Nanobody design against an RNA-binding protein

A phenylalanine on a loop near the C-terminus marks this site on the target, an RNA-binding protein. It sits beside a leucine among acidic residues, next to a stretch of β-sheet and a helix. The binder is a 122-residue nanobody.

Target sequence: MNLTVRNIAESCSEQEVREFLTRELGHYAKNVEVVDAGTPGAYATVELDADVPYVGDVIARQIQGKQLGGQPLEASADLFTDEPPPDAS

Starting nanobody: QVQLQESGGGSVQAGGSLTLSCAASGYSISGYDMGWFRQAPGKENEGVAAIYSPSGFPTYADSVKGRFTISRDNAKDTVYLRMNSLKPEDTAIYYCASRYYDDSLGRYKYYWGQGTQVTVSS

Co-folded model of the target and the binder:
């Protein structure tokens, strides 16, 4: 499952973001990808090493609102991968 | 009761544009993540676009990036999907979705619209 991390301050480098998320998530962070660091559109995707239902929501809440570069992060489970959509057939 | 109502679907020729709307009733969308999913005949549902709260950060599936734009109007409790440069492969039923984090459950709750048909002919 994946988390999205948003509202990353423009002052934060890719490495600062990666190191922060790796430290906060520990062994749950299987892969951290940071996109467009240093811009207003910066975000990160974290692949979680977790197989328990809803654990991604709990983990995201540990990051939600934490300060990095003087700005509170947003984090949540990826909307597309958290709950399967209804089957129209 | 939370309800989502899609509108704006229809038929268009390839290269054309459509804008879908999703009106929420029974709640304010300002604290919710909103998104669009679609299902083509014989295929699984796939995510198209999402707009996250509170920042309003948009995300897109690779197949629509650069062509589709998601936006929200909290005053009207409505989310939009502007679809440009439509292709026959975009033909599907499009569903609006809404989710919020329920502190008492410790997880997100999801709400779904009934869907609106988009047909793109070559």
């Amino acid at each position: 499952m994946n988390l999205t991390v948003r509202n990353i301050a423009e002052s934060c480098s890719e490495q600062e973001v990666r190191e922060f998320l790796t430290r906060e998530l520990g062994h749950y962070a299987k892969n951290v990808e940071v996109v467009d660091a240093g811009t207003p559109g910066a975000y990160a995707t974290v692949e979680l090493d977790a197989d328990v239902p809803y654990v991604g929501d709990v983990i995201a809440r540990q990051i939600q609102g934490k300060q990095l570069g003087g700005q509170p992060l947003e984090a949540s489970a990826d909307l597309f991968t958290d709950e399967p959509p209804p089957d129209a057939s | 009761q939370v309800q989502l109502q899609e509108s704006g679907g229809g038929s268009v020729q390839a290269g054309g544009s459509l804008t879908l709307s999703c009106a929420a009733s029974g709640y304010s969308i300002s604290g919710y993540d909103m998104g669009w999913f679609r299902q083509a005949p014989g295929k699984e549902n796939e995510g198209v676009a999402a707009i996250y709260s509170p920042s309003g950060f948009p995300t897109y599936a690779d197949s629509v990036k650069g062509r589709f734009t998601i936006s929200r109007d909290n005053a009207k409790d409505t989310v939009y999907l502007r679809m440009n440069s439509l292709k026959p492969e975009d033909t599907a039923i499009y569903y609006c979705a809404s989710r919020y984090y329920d502190d008492s459950l410790g997880r997100y709750k999801y709400y779904w619209g009934q869907g609106t048909q988009v047909t793109v002919s070559s």

Residues are numbered sequentially along each chain, not by an antibody scheme. At the start, the nanobody's framework Phe37 and CDR2 Ala50 cover target Leu79 and Phe80. The rest of CDR2 reaches the sheet around Arg6 and Glu74, while CDR3 spans helix residues Asp57 and Arg61 and the stretch from Ser76 to Asp82. Every structure and outcome here comes from computer prediction, and none is measured in the lab. All mutations are in the nanobody, and each step is made on, and compared with, the best design so far.

Step 1. Gly35Asn in CDR1 and Tyr110Phe in CDR3 together come out behind in the prediction. Gly35 only grazes target Leu79, while Tyr110 lies against target Asp82 and hydrogen-bonds to it. The variant cannot be placed with confidence. Crowding at position 35 or loss of the tyrosine hydroxyl could be responsible, and the pair does not separate them.

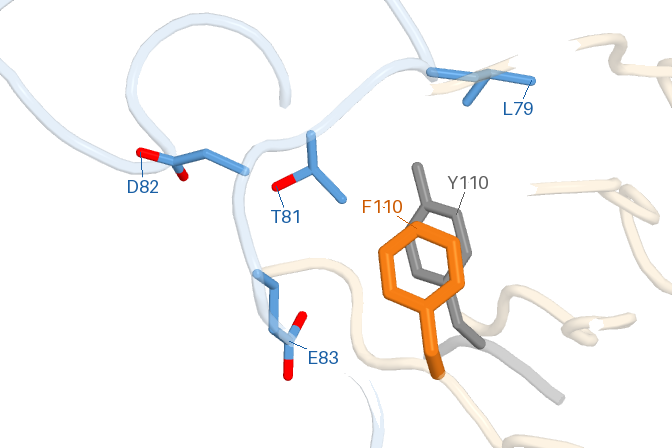
Tyr110Phe near target Leu79, Thr81, Asp82 and Glu83, with the old side chain gray, the new one orange and target residues blue. Here and below, any dashes link polar atoms that lie close in one sampled model; the description keeps to bonds found in a majority of the models.

Step 2. Ser53Pro in CDR2 with Asp103Leu in CDR3 is predicted to bind worse. Both original residues are peripheral, Ser53 brushing target Arg6 and Glu74, and Asp103 brushing target Arg61. No reliable pose emerges. Proline restricts the backbone and leucine removes a charge near an arginine, but neither can be singled out.

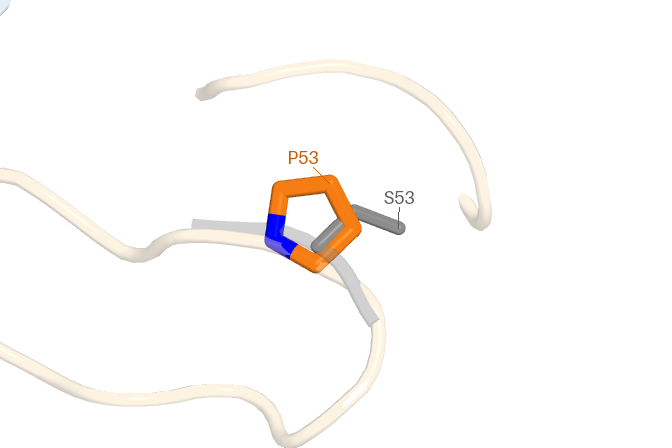
Ser53Pro, with no target residue near enough to draw.

Step 3. Arg99Ser in CDR3 is predicted to be severely damaging. The arginine hydrogen-bonds to target Ser76 and the Ala77 backbone, rests on Leu79 and forms a salt bridge with Asp82. With serine, the model finds no dependable binding mode, probably because so short a side chain cannot tie the strand and loop together in this way.

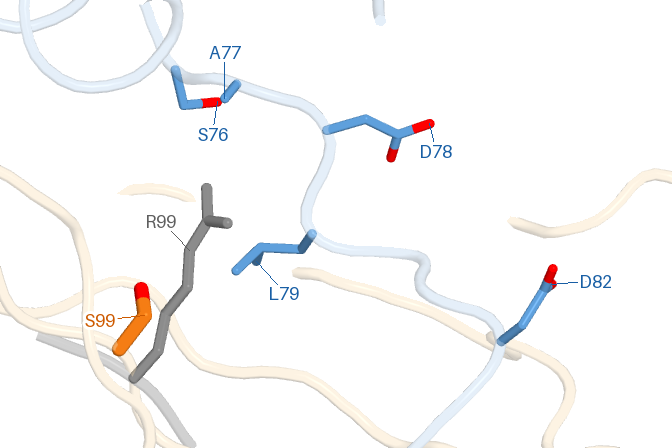
Arg99Ser beside target Ser76, Ala77, Asp78, Leu79 and Asp82.

Step 4. With Pro54Ala in CDR2, the nanobody is far less likely to bind, by the model. Pro54 sits against target Glu74, and the alanine variant has no well-defined pose. That modest contact hardly explains the loss, so the proline ring may also be holding CDR2 in shape.

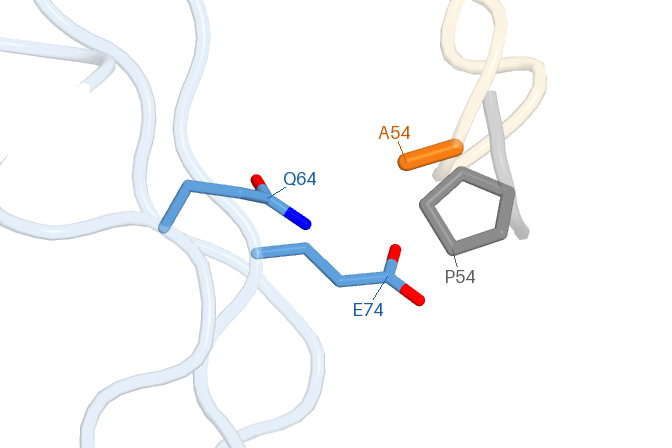
Pro54Ala near target Gln64 and Glu74.

Step 5. Arg99Lys and Tyr108Phe, both in CDR3, give what is expected to be a much weaker binder. Tyr108 leans on target Asp57 and Ser76, and its backbone hydrogen-bonds to Asp57. The variant's placement is uncertain. Lysine keeps the charge of Arg99 but lacks its flat, multi-donor guanidinium group, which may matter, although the missing hydroxyl at 108 could also contribute.

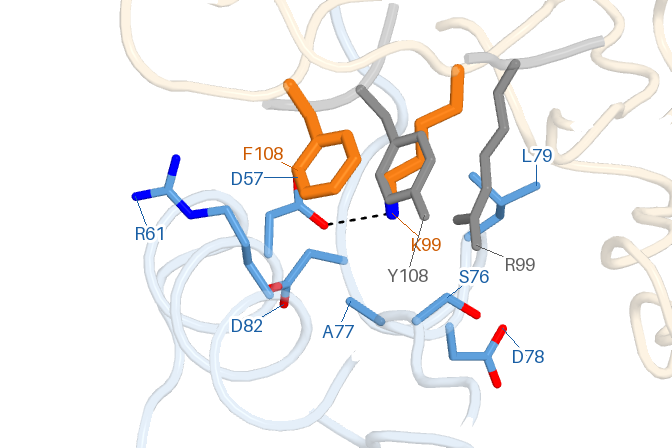
Arg99Lys and Tyr108Phe with target Asp57, Arg61, Ser76 to Leu79, and Asp82.

Step 6. Arg99Glu comes out far behind in the prediction, and the model cannot settle on a complex. Glutamate cannot donate the arginine's hydrogen bonds to target Ser76 and Ala77, and it would probably be repelled by Asp82.

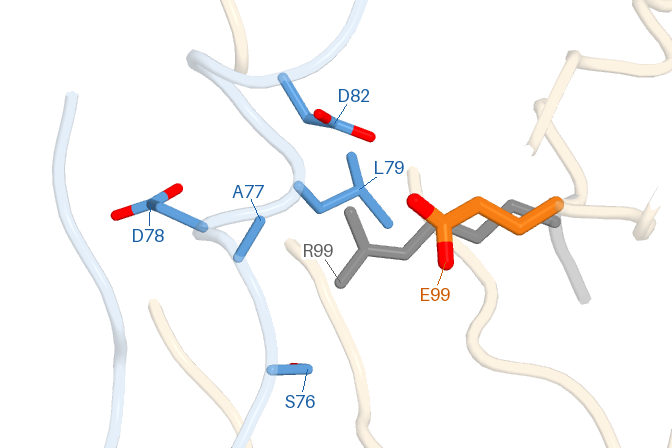
Arg99Glu overlaid on the earlier design's pose, with target Ser76 to Leu79 and Asp82.

Step 7. Gly56Asn in CDR2 and Gly106Val in CDR3 are together predicted to be advantageous. Position 56 has no lasting contact with the target in either form, and position 106 only skims target Asp57 and Val58 before and after. The contacts do not explain the gain, though replacing glycines may steady the loops. Both mutations are carried forward.

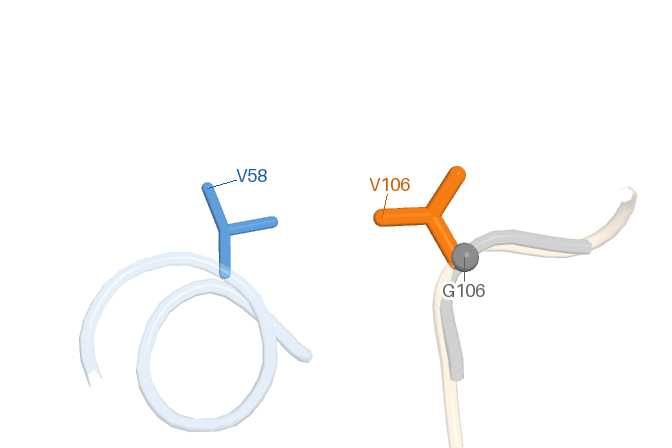
Gly106Val beside target Val58.

Step 8. Tyr108Ile in CDR3 is predicted to bind worse. Isoleucine packs against target Tyr54 and Asp57, but the Ser76 contact and the backbone hydrogen bond to Asp57 disappear. Nanobody Arg107 also leaves target Tyr54, while Ser53 gains a backbone hydrogen bond to target Arg6. Tyrosine's longer reach seems to suit the space between helix and strand better.

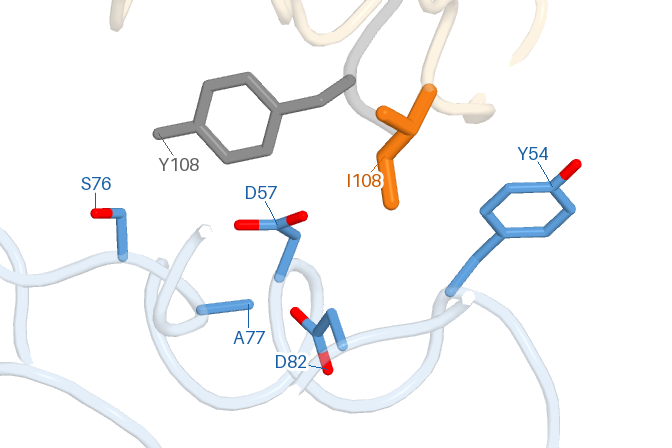
Tyr108Ile among target Tyr54, Asp57, Ser76, Ala77 and Asp82.

Step 9. Tyr52His in CDR2 comes out ahead in the prediction. Tyrosine lies on target Arg6 and Leu79 and hydrogen-bonds to the Leu79 backbone. Histidine instead nestles against Thr4, Arg6 and Asp78, hydrogen-bonding to Ser76 and the Asp78 backbone. The pose shifts, so that nanobody Thr59 meets target Thr4 and bonds to the Asp78 backbone, and nanobody Ala97 meets target Phe80. Nanobody Phe37, Ser55 and Phe57 lose, respectively, packing on target Leu79, a backbone bond to Glu74 and packing on Gly41. The smaller, polar ring appears to let CDR2 seat better on this polar surface, and His52 is kept.

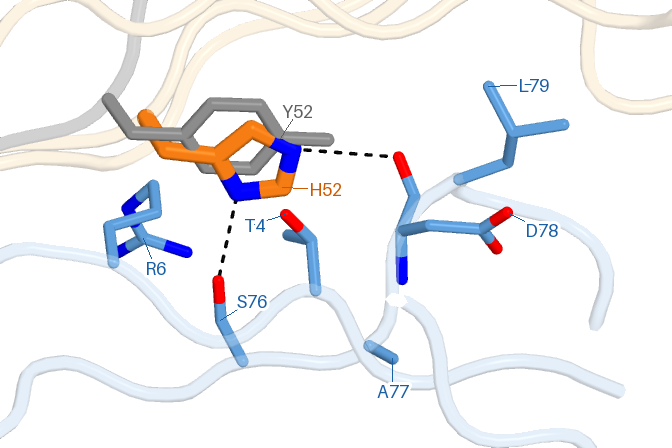
Tyr52His with target Thr4, Arg6 and Ser76 to Leu79.

Step 10. Phe57Leu in CDR2 is expected to make a far weaker binder. The phenyl ring rests on target Arg6 and Tyr43, and with leucine no convincing pose remains. A flat aromatic face can stack with both arginine and tyrosine, which a branched aliphatic side chain probably cannot match.

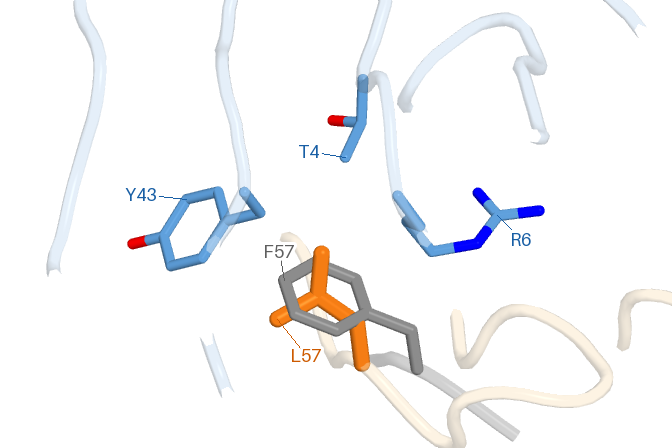
Phe57Leu facing target Thr4, Arg6 and Tyr43.

Step 11. Ser55Arg in CDR2 makes the nanobody more likely to bind, by the model. Serine offers a hydrogen bond to target Glu74. Arginine forms a salt bridge there, hydrogen-bonds to Asn7 and packs against both, so length and positive charge plausibly account for the gain. Elsewhere, nanobody Asn45 picks up target Asp82, Tyr110 trades target Tyr54 for Phe80, and Arg99 loses a salt bridge it has by this stage with target Asp57. Arg55 joins the best design so far.

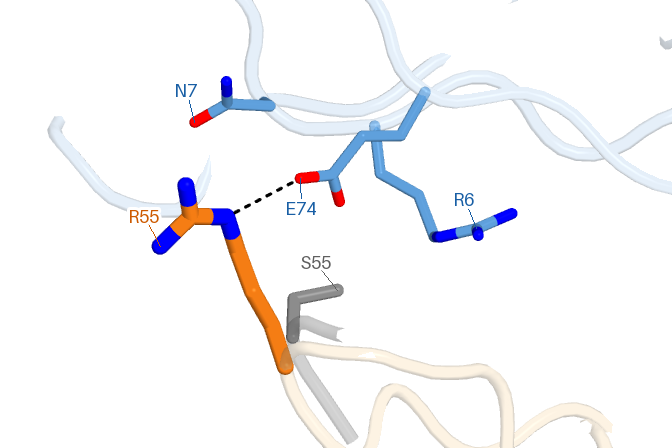
Ser55Arg next to target Arg6, Asn7 and Glu74.

Step 12. Gly35Arg in CDR1 is predicted to be highly damaging. Glycine now lightly touches target Phe80, whereas arginine forms a salt bridge with Asp78 and the pose moves. Nanobody Phe37 gains target Phe80 and Thr81, and Asn45 swaps target Asp82 for Pro85, but Ala50 loses target Phe80 and His52 loses target Thr4. The new charge pair apparently cannot make up for the displacement. Position 35 may need to leave room for the target's loop, which would also fit step 1.

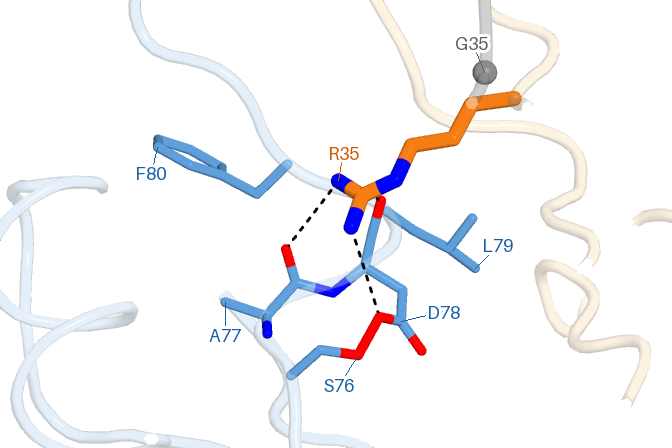
Gly35Arg beside the target stretch from Ser76 to Phe80.

Step 13. Arg99Asp in CDR3 is predicted to bind much worse. In the current pose, Arg99 hydrogen-bonds to the target Ala77 backbone and lies against Ala77 and Phe80. Aspartate leaves the complex poorly defined. It presumably lacks both the reach and the donor groups, and it brings negative charge to an acidic area.

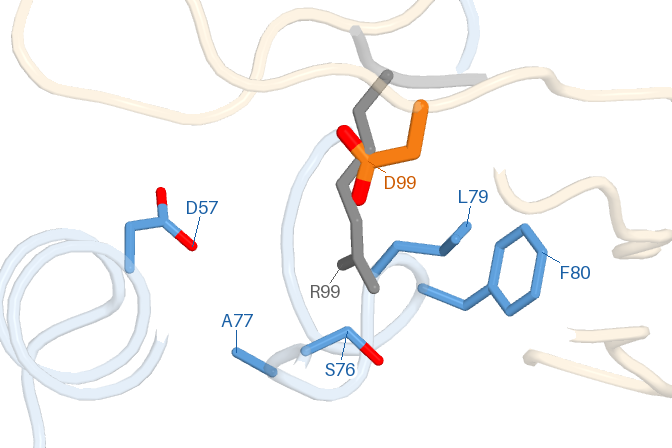
Arg99Asp near target Asp57, Ser76, Ala77, Leu79 and Phe80.

Step 14. Tyr101Phe in CDR3 falls far behind in the prediction. Tyrosine packs against target Arg61, and phenylalanine keeps that contact and adds Asp57, but the nanobody shifts. Its Phe37 and Ala50 return to target Leu79 and Arg99 bonds to target Ser76, while His52 loses target Thr4 and Ser76, and Asn45 loses target Asp82. The loss may come from this reseating, though the contacts do not show why removing the hydroxyl causes it.

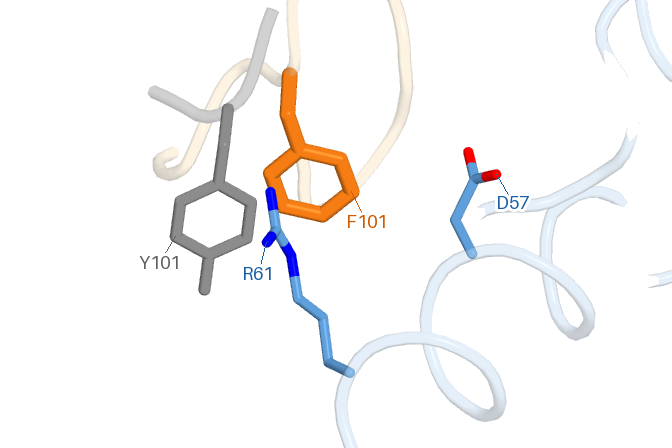
Tyr101Phe with target Asp57 and Arg61.

Step 15. Pro54Thr in CDR2 leaves the nanobody much less likely to bind, by the model. Threonine still touches target Glu74, but its neighbors suffer. Nanobody His52 and Thr59 lose target Thr4, which Phe57 now contacts, and Ser53 loses its backbone hydrogen bond to target Arg6. As with alanine, the likely cause is that proline shapes the loop for the residues around it.

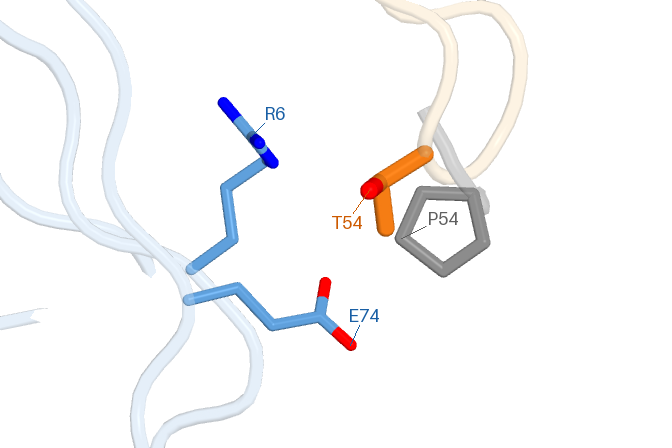
Pro54Thr beside target Arg6 and Glu74.

Step 16. Arg99Phe in CDR3 yields what is expected to be a much weaker binder, with no trustworthy pose. A phenyl ring could in principle pack against target Phe80, but it cannot donate the hydrogen bond to the Ala77 backbone. Together with the other replacements, this suggests that the position needs arginine's combination of reach, flat shape and donor groups.

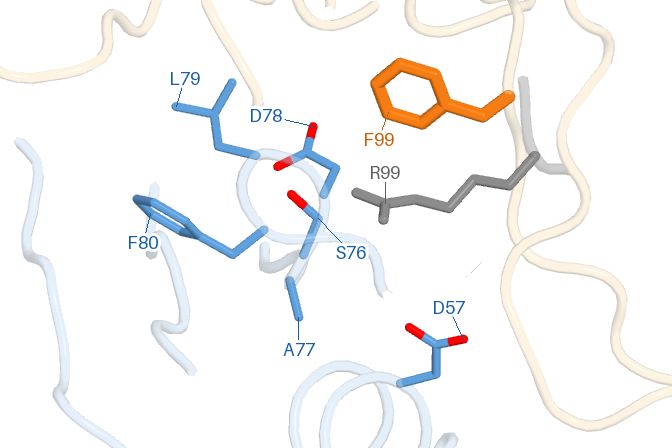
Arg99Phe among target Asp57 and Ser76 to Phe80.

Step 17. Ala97Val and Tyr110Asp, both in CDR3, are predicted to be very damaging as a pair. Both original residues touch target Phe80, and Tyr110 also packs against and hydrogen-bonds to Asp57. The model cannot place the variant reliably. Valine may crowd Phe80, and aspartate removes a ring while putting like charge near Asp57, so either could be the cause.

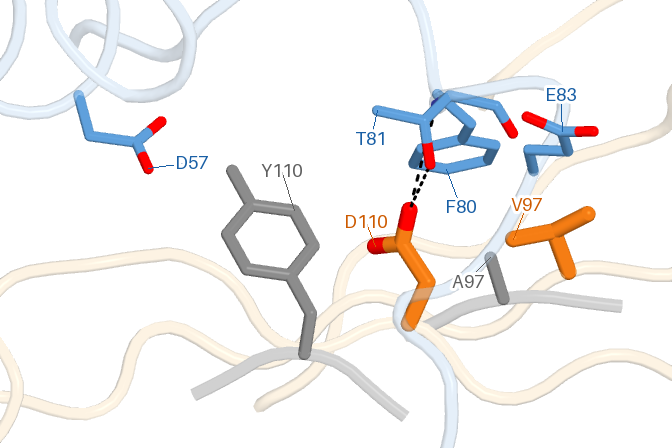
Ala97Val and Tyr110Asp with target Asp57, Phe80, Thr81 and Glu83.

The best design overall is that of step 11, carrying Tyr52His, Ser55Arg, Gly56Asn and Gly106Val. It is predicted to bind far better than the starting nanobody, with moderate confidence in the modelled interface.

Final nanobody: QVQLQESGGGSVQAGGSLTLSCAASGYSISGYDMGWFRQAPGKENEGVAAIHSPRNFPTYADSVKGRFTISRDNAKDTVYLRMNSLKPEDTAIYYCASRYYDDSLVRYKYYWGQGTQVTVSS

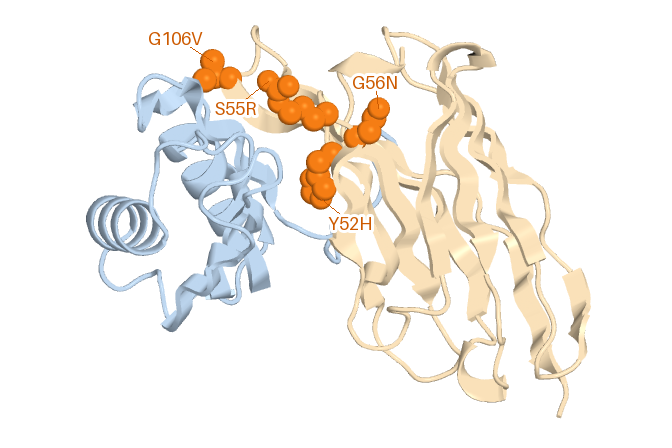
The final complex, with the target pale blue, the nanobody pale orange and side chains that differ from the start shown as orange spheres.

On the target's sheet, the predictions favor a CDR2 with precisely placed polar groups. That means histidine at 52 bonding to target Ser76 and the Asp78 backbone, supported by Thr59, and arginine at 55 for target Glu74 and Asn7. They also favor proline at 54 and an aromatic ring at 57 over target Arg6 and Tyr43. Asn56 and Val106 are supported only as a pair.

Around target Phe80, the predictions favor the small nanobody residues Gly35, Ala50 and Ala97 alongside Tyr110 and, above all, Arg99, which also bonds to the target Ala77 backbone. Against helix residues Asp57 and Arg61 they favor tyrosines at 101 and 108. The evidence for Ala97 and Tyr110 comes only from paired mutations, and Ala50 is untested. Changes to avoid are replacing Arg99 or Pro54, adding bulk at 35, swapping the rings at 57 or 108 for aliphatic side chains, and removing the Tyr101 hydroxyl. An added contact, even a salt bridge, is not favored when it comes at the cost of CDR2's seat on the sheet.